# Substitutions in a minibinder against a BrnT family toxin

The target is a BrnT family toxin from the Patescibacteria group.

Target sequence: MQGLPFDISKVEGFEWDKGNLGKNEVKHGVIKDESEQVFLNRPLWIFDDEVHSKSEKRYGALGRTNKGRKLTAFFTVRKNRIRIISIRDQSKKDKKIYQKKEVKQNEKN

Starting binder sequence: MDEELKELIEGFDDEQIEALKNLKRLAKNKDNLDSEDRKEYTRAFFIIMRAIYRNFNGSDVTYNDLQEYLEALQDIQ

Predicted starting complex, target first:
């Protein structure tokens, strides 16, 4: 999909509740702040997760934290907020994809 | 771009102007923000991202394009 796959004009921040708070820290060692930083740092590459987008549209993202930790996130946009479903360190395959996006972004303009 | 960005800022309401000021102030030390400053940074970030996005009126901009404009806006007086 060209452009942005979701309507960011409705996004005000992040959604955290018992269903997702702390989960990725326990499973993947990714704390809440790191998860949010991925969406606040450039570059962030967003793609559709069409397989899981039946009742609620889901997206994937490759990004990085403030300290440069490269993460793969899966999220939805619910009621004006980004809800992170899972987030973890990028695989070698994802890192290669992300590195190409970093180079291309730096050559833009 | 500077002229395009200046025109965008001319259309900002008080909330958007305050958000831009907060982004400029907080970005200088974003690695060391406390919990309340991180909340303020996040709120300001999305206020400005929404403003930029609405200016493009549904064109094929990416998230990175919006962030590029957001960074450039922080360099405008």
């Amino acid at each position: 999909m060209q452009g942005l796959p979701f309507d960011i004009s409705k996004v005000e921040g992040f959604e955290w509740d018992k269903g997702n708070l702390g989960k990725n820290e326990v499973k993947h060692g990714v704390i809440k702040d790191e998860s949010e930083q991925v969406f606040l740092n450039r570059p962030l590459w967003i793609f559709d997760d069409e397989v899981h987008s039946k009742s609620e549209k889901r997206y994937g993202a490759l990004g990085r934290t403030n300290k440069g930790r490269k993460l793969t996130a899966f999220f939805t946009v619910r009621k004006n907020r980004i809800r992170i479903i899972s987030i973890r360190d990028q695989s070698k395959k994802d890192k290669k994809i992300y590195q190409k996006k970093e180079v291309k972004q730096n050559e833009k303009n | 771009m500077d002229e395009e960005l200046k025109e965008l800022i001319e259309g900002f309401d008080d909330e958007q102007i305050e958000a831009l000021k907060n982004l400029k102030r907080l970005a200088k030390n974003k690695d060391n923000l406390d919990s309340e400053d991180r909340k303020e940074y996040t709120r300001a970030f999305f206020i400005i991202m929404r403003a930029i996005y609405r200016n493009f009126n549904g064109s094929d901009v990416t998230y990175n394009d919006l962030q590029e404009y957001l960074e450039a806006l922080q360099d405008i007086q």

All structures and binding changes described here were computed, and none was checked by experiment.

## The helix 3 face and flanking loops

The first variant, Phe46Val with Asp60Asn, gave a large predicted loss against the starting binder. Phe46, on binder helix 3, had lain against target Val11, Glu12, Gly13, Phe14 and Ile82, while Asp60, in the following loop, touched target Gln2. The variant could not be placed reliably. Valine may be too short to cover that patch, although the loop substitution could also have contributed.

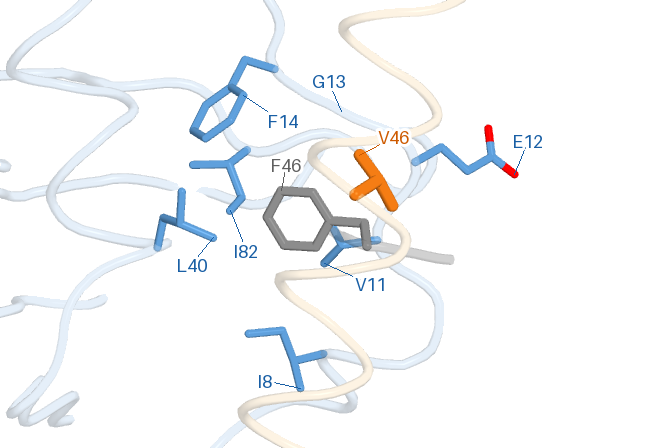
Phe46Val near target Val11 to Phe14 and Ile82, with the old side chain gray, the new one orange and target residues blue. Dashes in these pictures mark polar contacts in a single prediction; the description keeps to bonds found in a majority of the models.

Phe45Leu, Val61Ser and Glu71Pro together came out far behind in the prediction. Binder Phe45 had rested on target Leu40, loop residue Val61 had shared a backbone hydrogen bond with target Leu4, and Glu71 had formed a salt bridge with target Arg42. No dependable complex emerged. Proline removes that charge and could distort helix 4, making it a plausible cause.

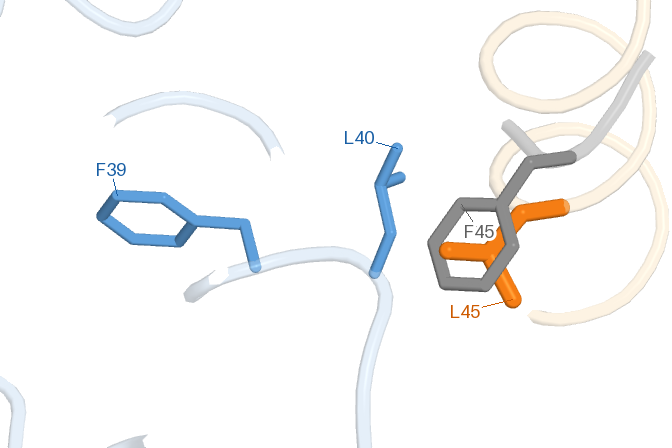
Phe45Leu beside target Phe39 and Leu40.

Predicted binding was sharply reduced by Lys30Arg, Arg38Met and Phe46Gln. Binder loop residue Lys30 had hydrogen-bonded to target Asn41, and Arg38 on helix 3 had paired with target Asp33. The new binding mode was uncertain, but methionine cannot form that salt bridge, and polar glutamine seems a poor substitute for a ring beside target Phe14 and Ile82.

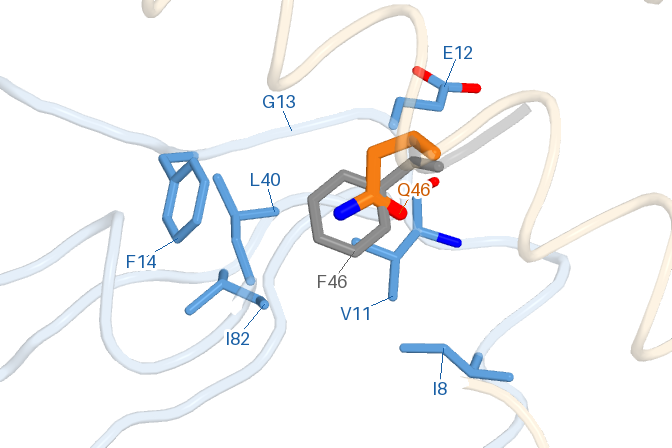
Phe46Gln with target Val11 to Phe14, Leu40 and Ile82.

## Helix 4 and its neighbours

Tyr63Trp with Asn64Thr, at the start of helix 4, left predicted binding essentially unchanged. Tryptophan kept the tyrosine's contacts with target Leu4, Ile8, Phe39, Leu44 and Ile46 and its hydrogen bond to the Phe39 backbone, and also reached Phe6. Threonine preserved the asparagine's contacts. Binder Met49 and Leu66 lost touch with target Ile8, perhaps offsetting the larger ring's benefit. The starting design was retained.

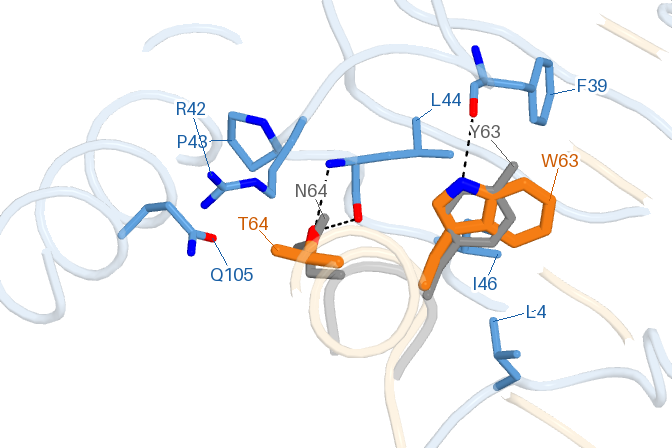
Tyr63Trp and Asn64Thr among target Leu4, Phe39, Pro43, Leu44 and Ile46.

Pairing Val61Pro with Asn64Thr produced a predicted gain. Binder Thr64 still touched target Pro43 and Gln105 and hydrogen-bonded to the Leu44 backbone, and now also met Arg42. Pro61 only grazed target Gly3 and Leu4, without the valine's backbone hydrogen bond in this model. Proline may stiffen the loop before helix 4, though neither substitution was tried alone. Both were carried forward as the best design so far.

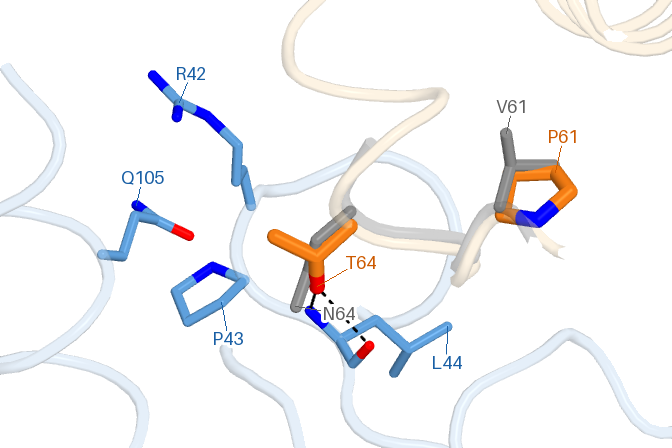
Asn64Thr and Val61Pro, with target Arg42, Pro43, Leu44 and Gln105.

Adding Ala27Ser, Arg38Lys and Gln67Ile was predicted to be helpful. On binder helix 4, Ile67 traded the glutamine's hydrogen bond to the target Asn41 backbone for packing against Asn41 and Arg42, and neighbouring Glu68 gained a salt bridge to Arg42. Lys38 still paired with target Asp33, and position 27 on helix 2 had no lasting contact before or after. A better fit around Arg42 is a reasonable but unproven explanation. All three substitutions joined the best design so far, against which subsequent variants were compared.

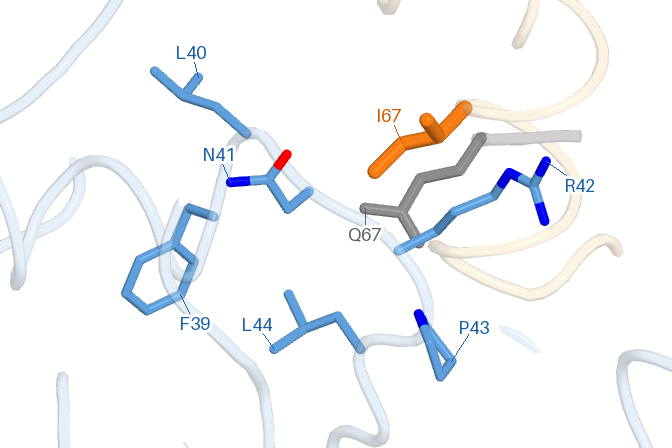
Gln67Ile beside target Phe39 to Leu44.

## The aromatic contacts and the Asp33 and Asn66 sites

Phe46Met with Tyr63His was expected to reduce affinity greatly. The complex could not be modelled convincingly. Both substitutions altered broadly contacting binder rings: methionine lacks a flat aromatic face, and histidine is smaller and more polar than tyrosine, probably a poor match for target Leu4, Leu44 and Ile46.

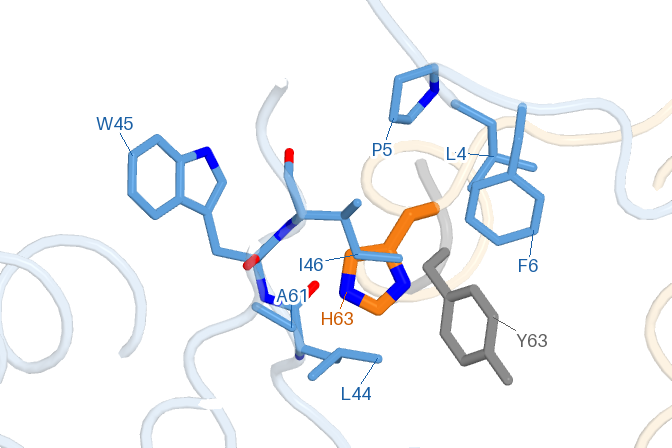
Tyr63His overlaid on the earlier design's pose, near target Leu4, Phe6, Leu44 and Ile46.

A large predicted loss followed Asp31Asn with Lys38Arg. Binder loop residue Asp31 had hydrogen-bonded to target Asn66, whereas asparagine only brushed Asn66 and Lys67. Arg38 kept the salt bridge to target Asp33, as in the starting design, so suspicion fell more on position 31. Farther away, binder Phe46 and Met49 lost target Ile82 and Ile8, respectively. The Pro61 backbone hydrogen bond to target Leu4, present in the best design so far, also disappeared.

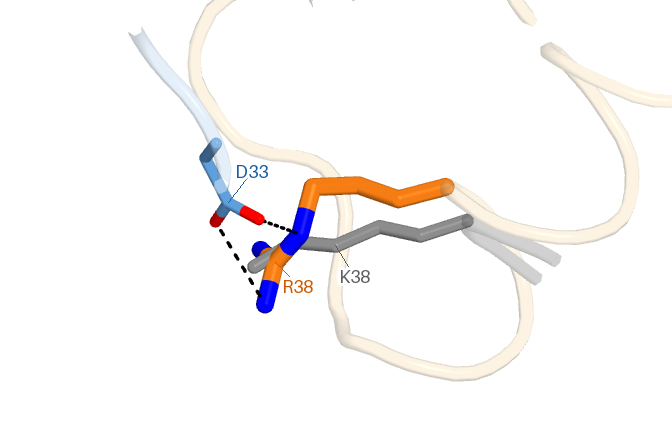
Lys38Arg opposite target Asp33.

Asp31Asn combined with Tyr63Trp also fell far behind in the prediction, with no trustworthy placement on the target. Tryptophan had been accommodated earlier, so this again suggested a role for binder Asp31, whose charged carboxylate may accept the hydrogen bond from target Asn66 better than an amide does.

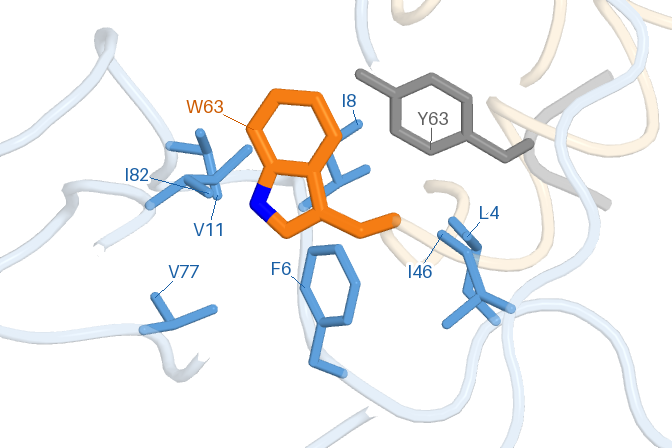
Tyr63Trp superimposed on the earlier design's pose, with target Leu4, Phe6, Ile8 and Ile46.

Phe46His and Tyr53Leu were together predicted to be very harmful. Tyr53, farther along binder helix 3, had covered target Leu4, Ile8 and Ser9. The variant's position was unresolved, but leucine offers less surface there, and histidine's polar ring may suit the target Phe14 patch poorly.

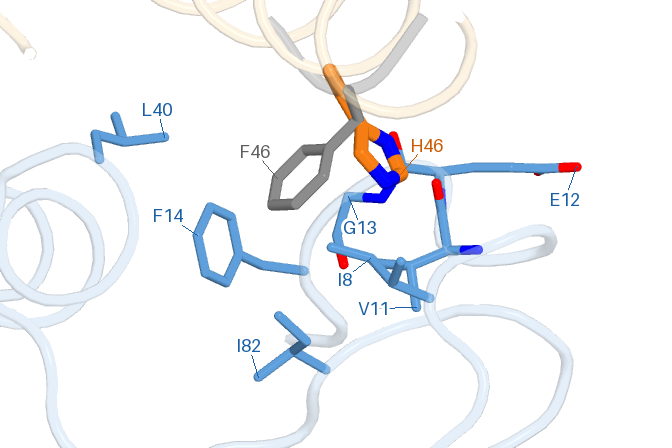
Phe46His laid over the earlier design's pose, near target Val11 to Phe14 and Ile82.

With Lys38Arg and Asp60Gly, predicted binding dropped steeply, and no reliable complex was obtained. The old contacts did not explain this: arginine had already paired with target Asp33 in other designs, and binder Asp60 only skimmed target Met1 to Leu4.

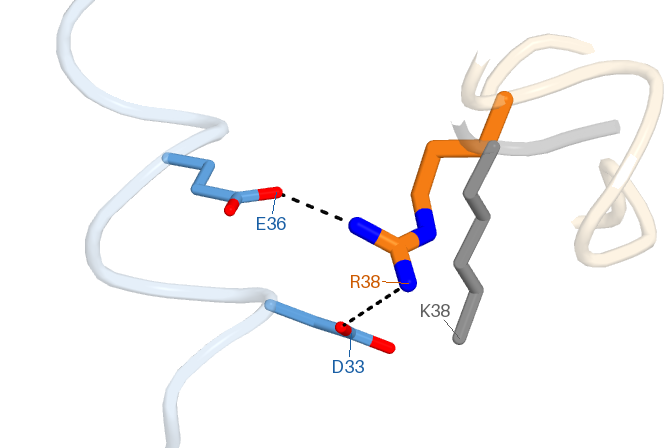
Lys38Arg near target Asp33 and Glu36.

The combination of Lys38Gln, Asp60Gly and Tyr63Trp was predicted to be harmless, with no clear gain, and was not carried forward. Binder Gln38 gave up the salt bridge but still touched target Asp33 and hydrogen-bonded to Gln37. Gly60 stayed marginal, and Trp63 reproduced the tyrosine's contacts. Binder Asp31 lost its hydrogen bond to target Asn66, while Lys30 gained bonds to target Leu40 and Asn66, possibly compensating. Neither glycine at 60 nor an uncharged residue at 38 was therefore always damaging.

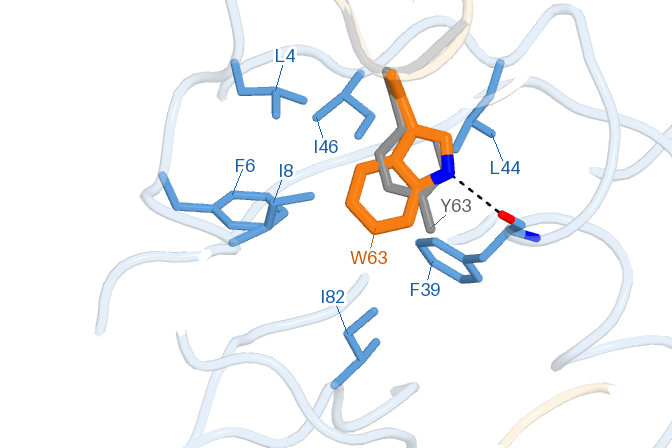
Tyr63Trp surrounded by target Leu4, Phe6, Ile8, Phe39, Leu44 and Ile46.

## Helix 3 along the target's N-terminal stretch

Lys38Gln, Phe45Leu and Arg54Tyr gave a large predicted loss and no credible binding mode. Since Gln38 had just been tolerated, the other substitutions were likelier causes. Leucine may cover target Leu40 less well than binder Phe45, and a rigid tyrosine may be unable to reproduce the hydrogen bond from Arg54 to the target Ser9 backbone.

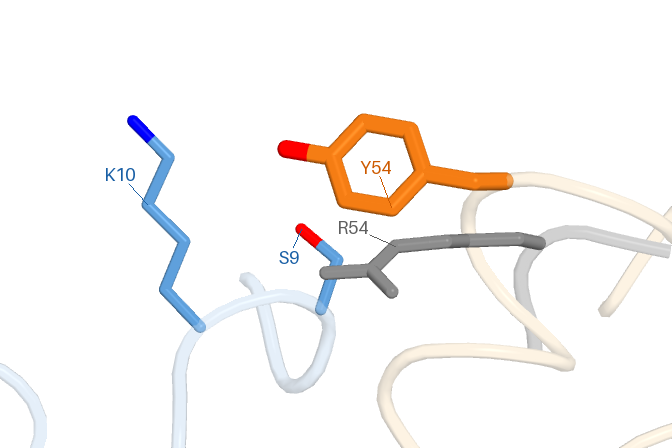
Arg54Tyr overlaid on the earlier design's pose, beside target Ser9 and Lys10.

The variant carrying Lys30His, Phe46Leu and Thr62Trp came out far behind in the prediction. Its new contacts could not be established. Histidine may fall short of target Asn41, leucine removes the ring beside target Phe14, and tryptophan adds bulk at a binder loop position that had scarcely met target Gly3 and Leu4.

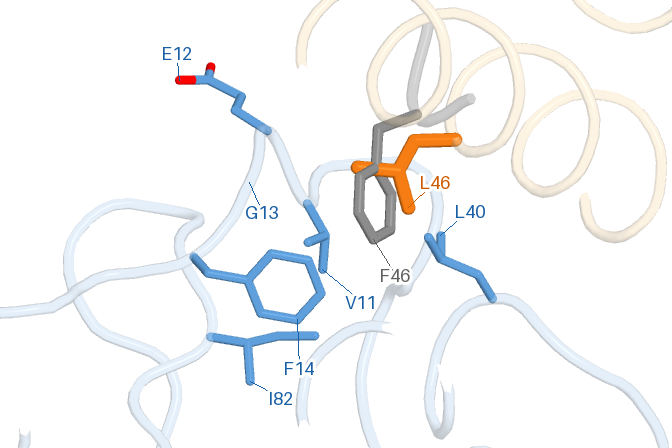
Phe46Leu near target Val11 to Phe14, Leu40 and Ile82.

Phe46Leu with Arg54Leu was likewise expected to reduce affinity severely, and its placement was uncertain. A leucine side chain at binder position 54 cannot hydrogen-bond to the target Ser9 backbone. At 46, hydrophobicity without phenylalanine's breadth may be insufficient.

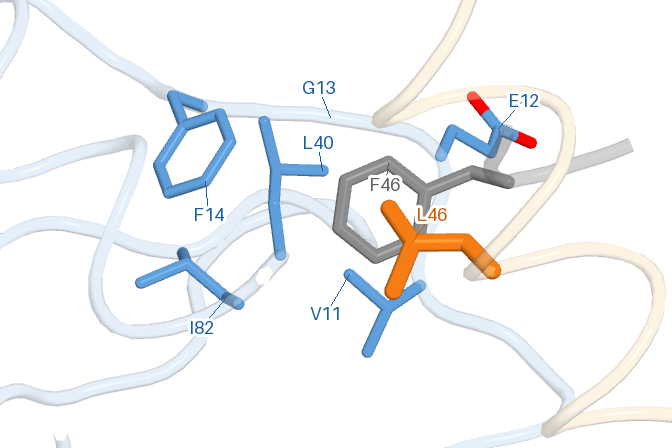
Phe46Leu facing target Gly13, Phe14 and Ile82.

## Helix 4 around Leu44 and Arg42

Predicted binding was greatly reduced by Tyr63Met, Asp65Tyr and Ile67Asp. Binder Met63 retained only target Leu4 and Leu44, losing the tyrosine's other packing and its hydrogen bond to the Phe39 backbone. Tyr65 made no lasting contact where aspartate had paired with target Lys108. Asp67 gained a salt bridge to target Arg42 but lost Asn41, and the new charge pair apparently could not repay these losses.

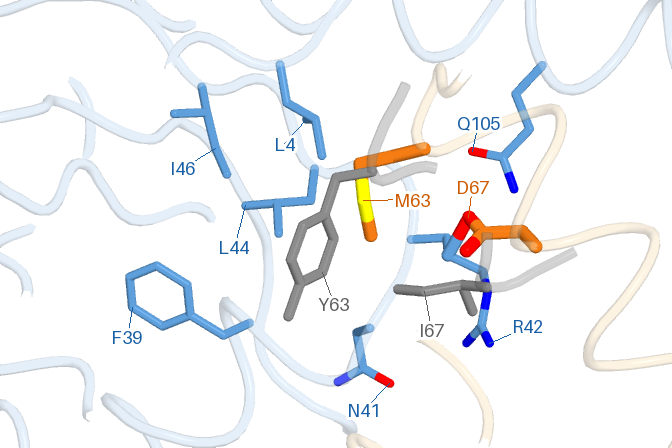
Tyr63Met and Ile67Asp with target Leu4, Phe39, Asn41, Arg42, Leu44 and Ile46.

Asp60Gly, Tyr63Phe and Glu68Leu brought a large predicted loss, without a dependable model of the complex. Phenylalanine lacks the hydroxyl that presumably linked binder Tyr63 to the target Phe39 backbone. Leucine cannot replace the salt bridge from Glu68 to target Arg42 or its hydrogen bond to Gln105. Either loss could have mattered, as could the more flexible loop.

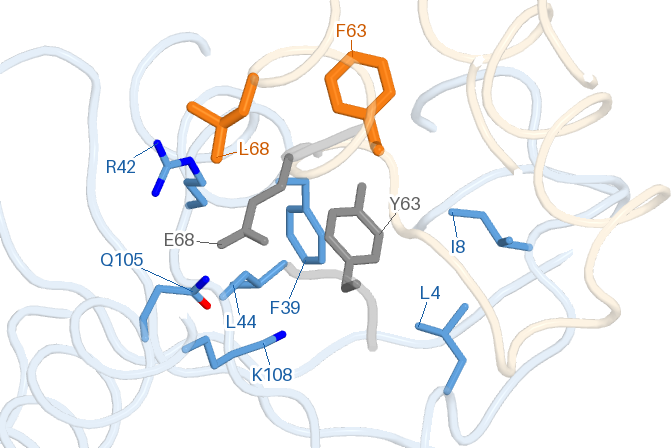
Tyr63Phe and Glu68Leu superimposed on the earlier design's pose, near target Phe39, Arg42, Leu44 and Gln105.

## What the target wants

The best design overall carried Ala27Ser, Arg38Lys, Val61Pro, Asn64Thr and Gln67Ile. It came out ahead of the starting binder in the prediction, with a confidently modelled interface.

Final binder sequence: MDEELKELIEGFDDEQIEALKNLKRLSKNKDNLDSEDKKEYTRAFFIIMRAIYRNFNGSDPTYTDLIEYLEALQDIQ

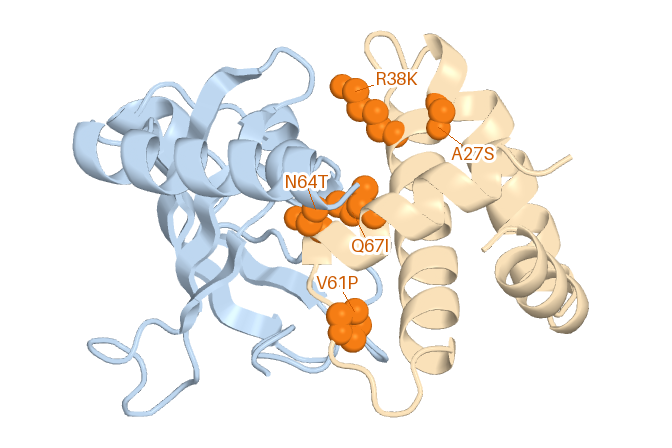
The final complex, with the target pale blue, the binder pale orange and side chains that differ from the start as orange spheres.

The predictions favor two aromatic anchors on the binder. Phe46 covers target Val11 to Phe14 and Ile82, and every variant replacing it fared much worse, although each carried other substitutions. Position 63 suits a large ring that can donate a hydrogen bond, tyrosine or sometimes tryptophan, among target Leu4, Ile8, Phe39, Leu44 and Ile46. Binder Phe45 and Tyr53 extend this packing.

Around these anchors, the models favor binder Pro61 in the loop, Thr64 and Ile67 near target Arg42, and acidic side chains at 65, 68 and 71 facing target Lys108 and Arg42. They also support keeping binder Lys30, Asp31 and Arg54 for hydrogen bonds, while position 38 accepted lysine, arginine or glutamine depending on context. The predictions argue against shrinking the aromatic anchors, replacing Asp31 with asparagine, putting proline within helix 4, or exchanging its acidic contacts for hydrophobic side chains.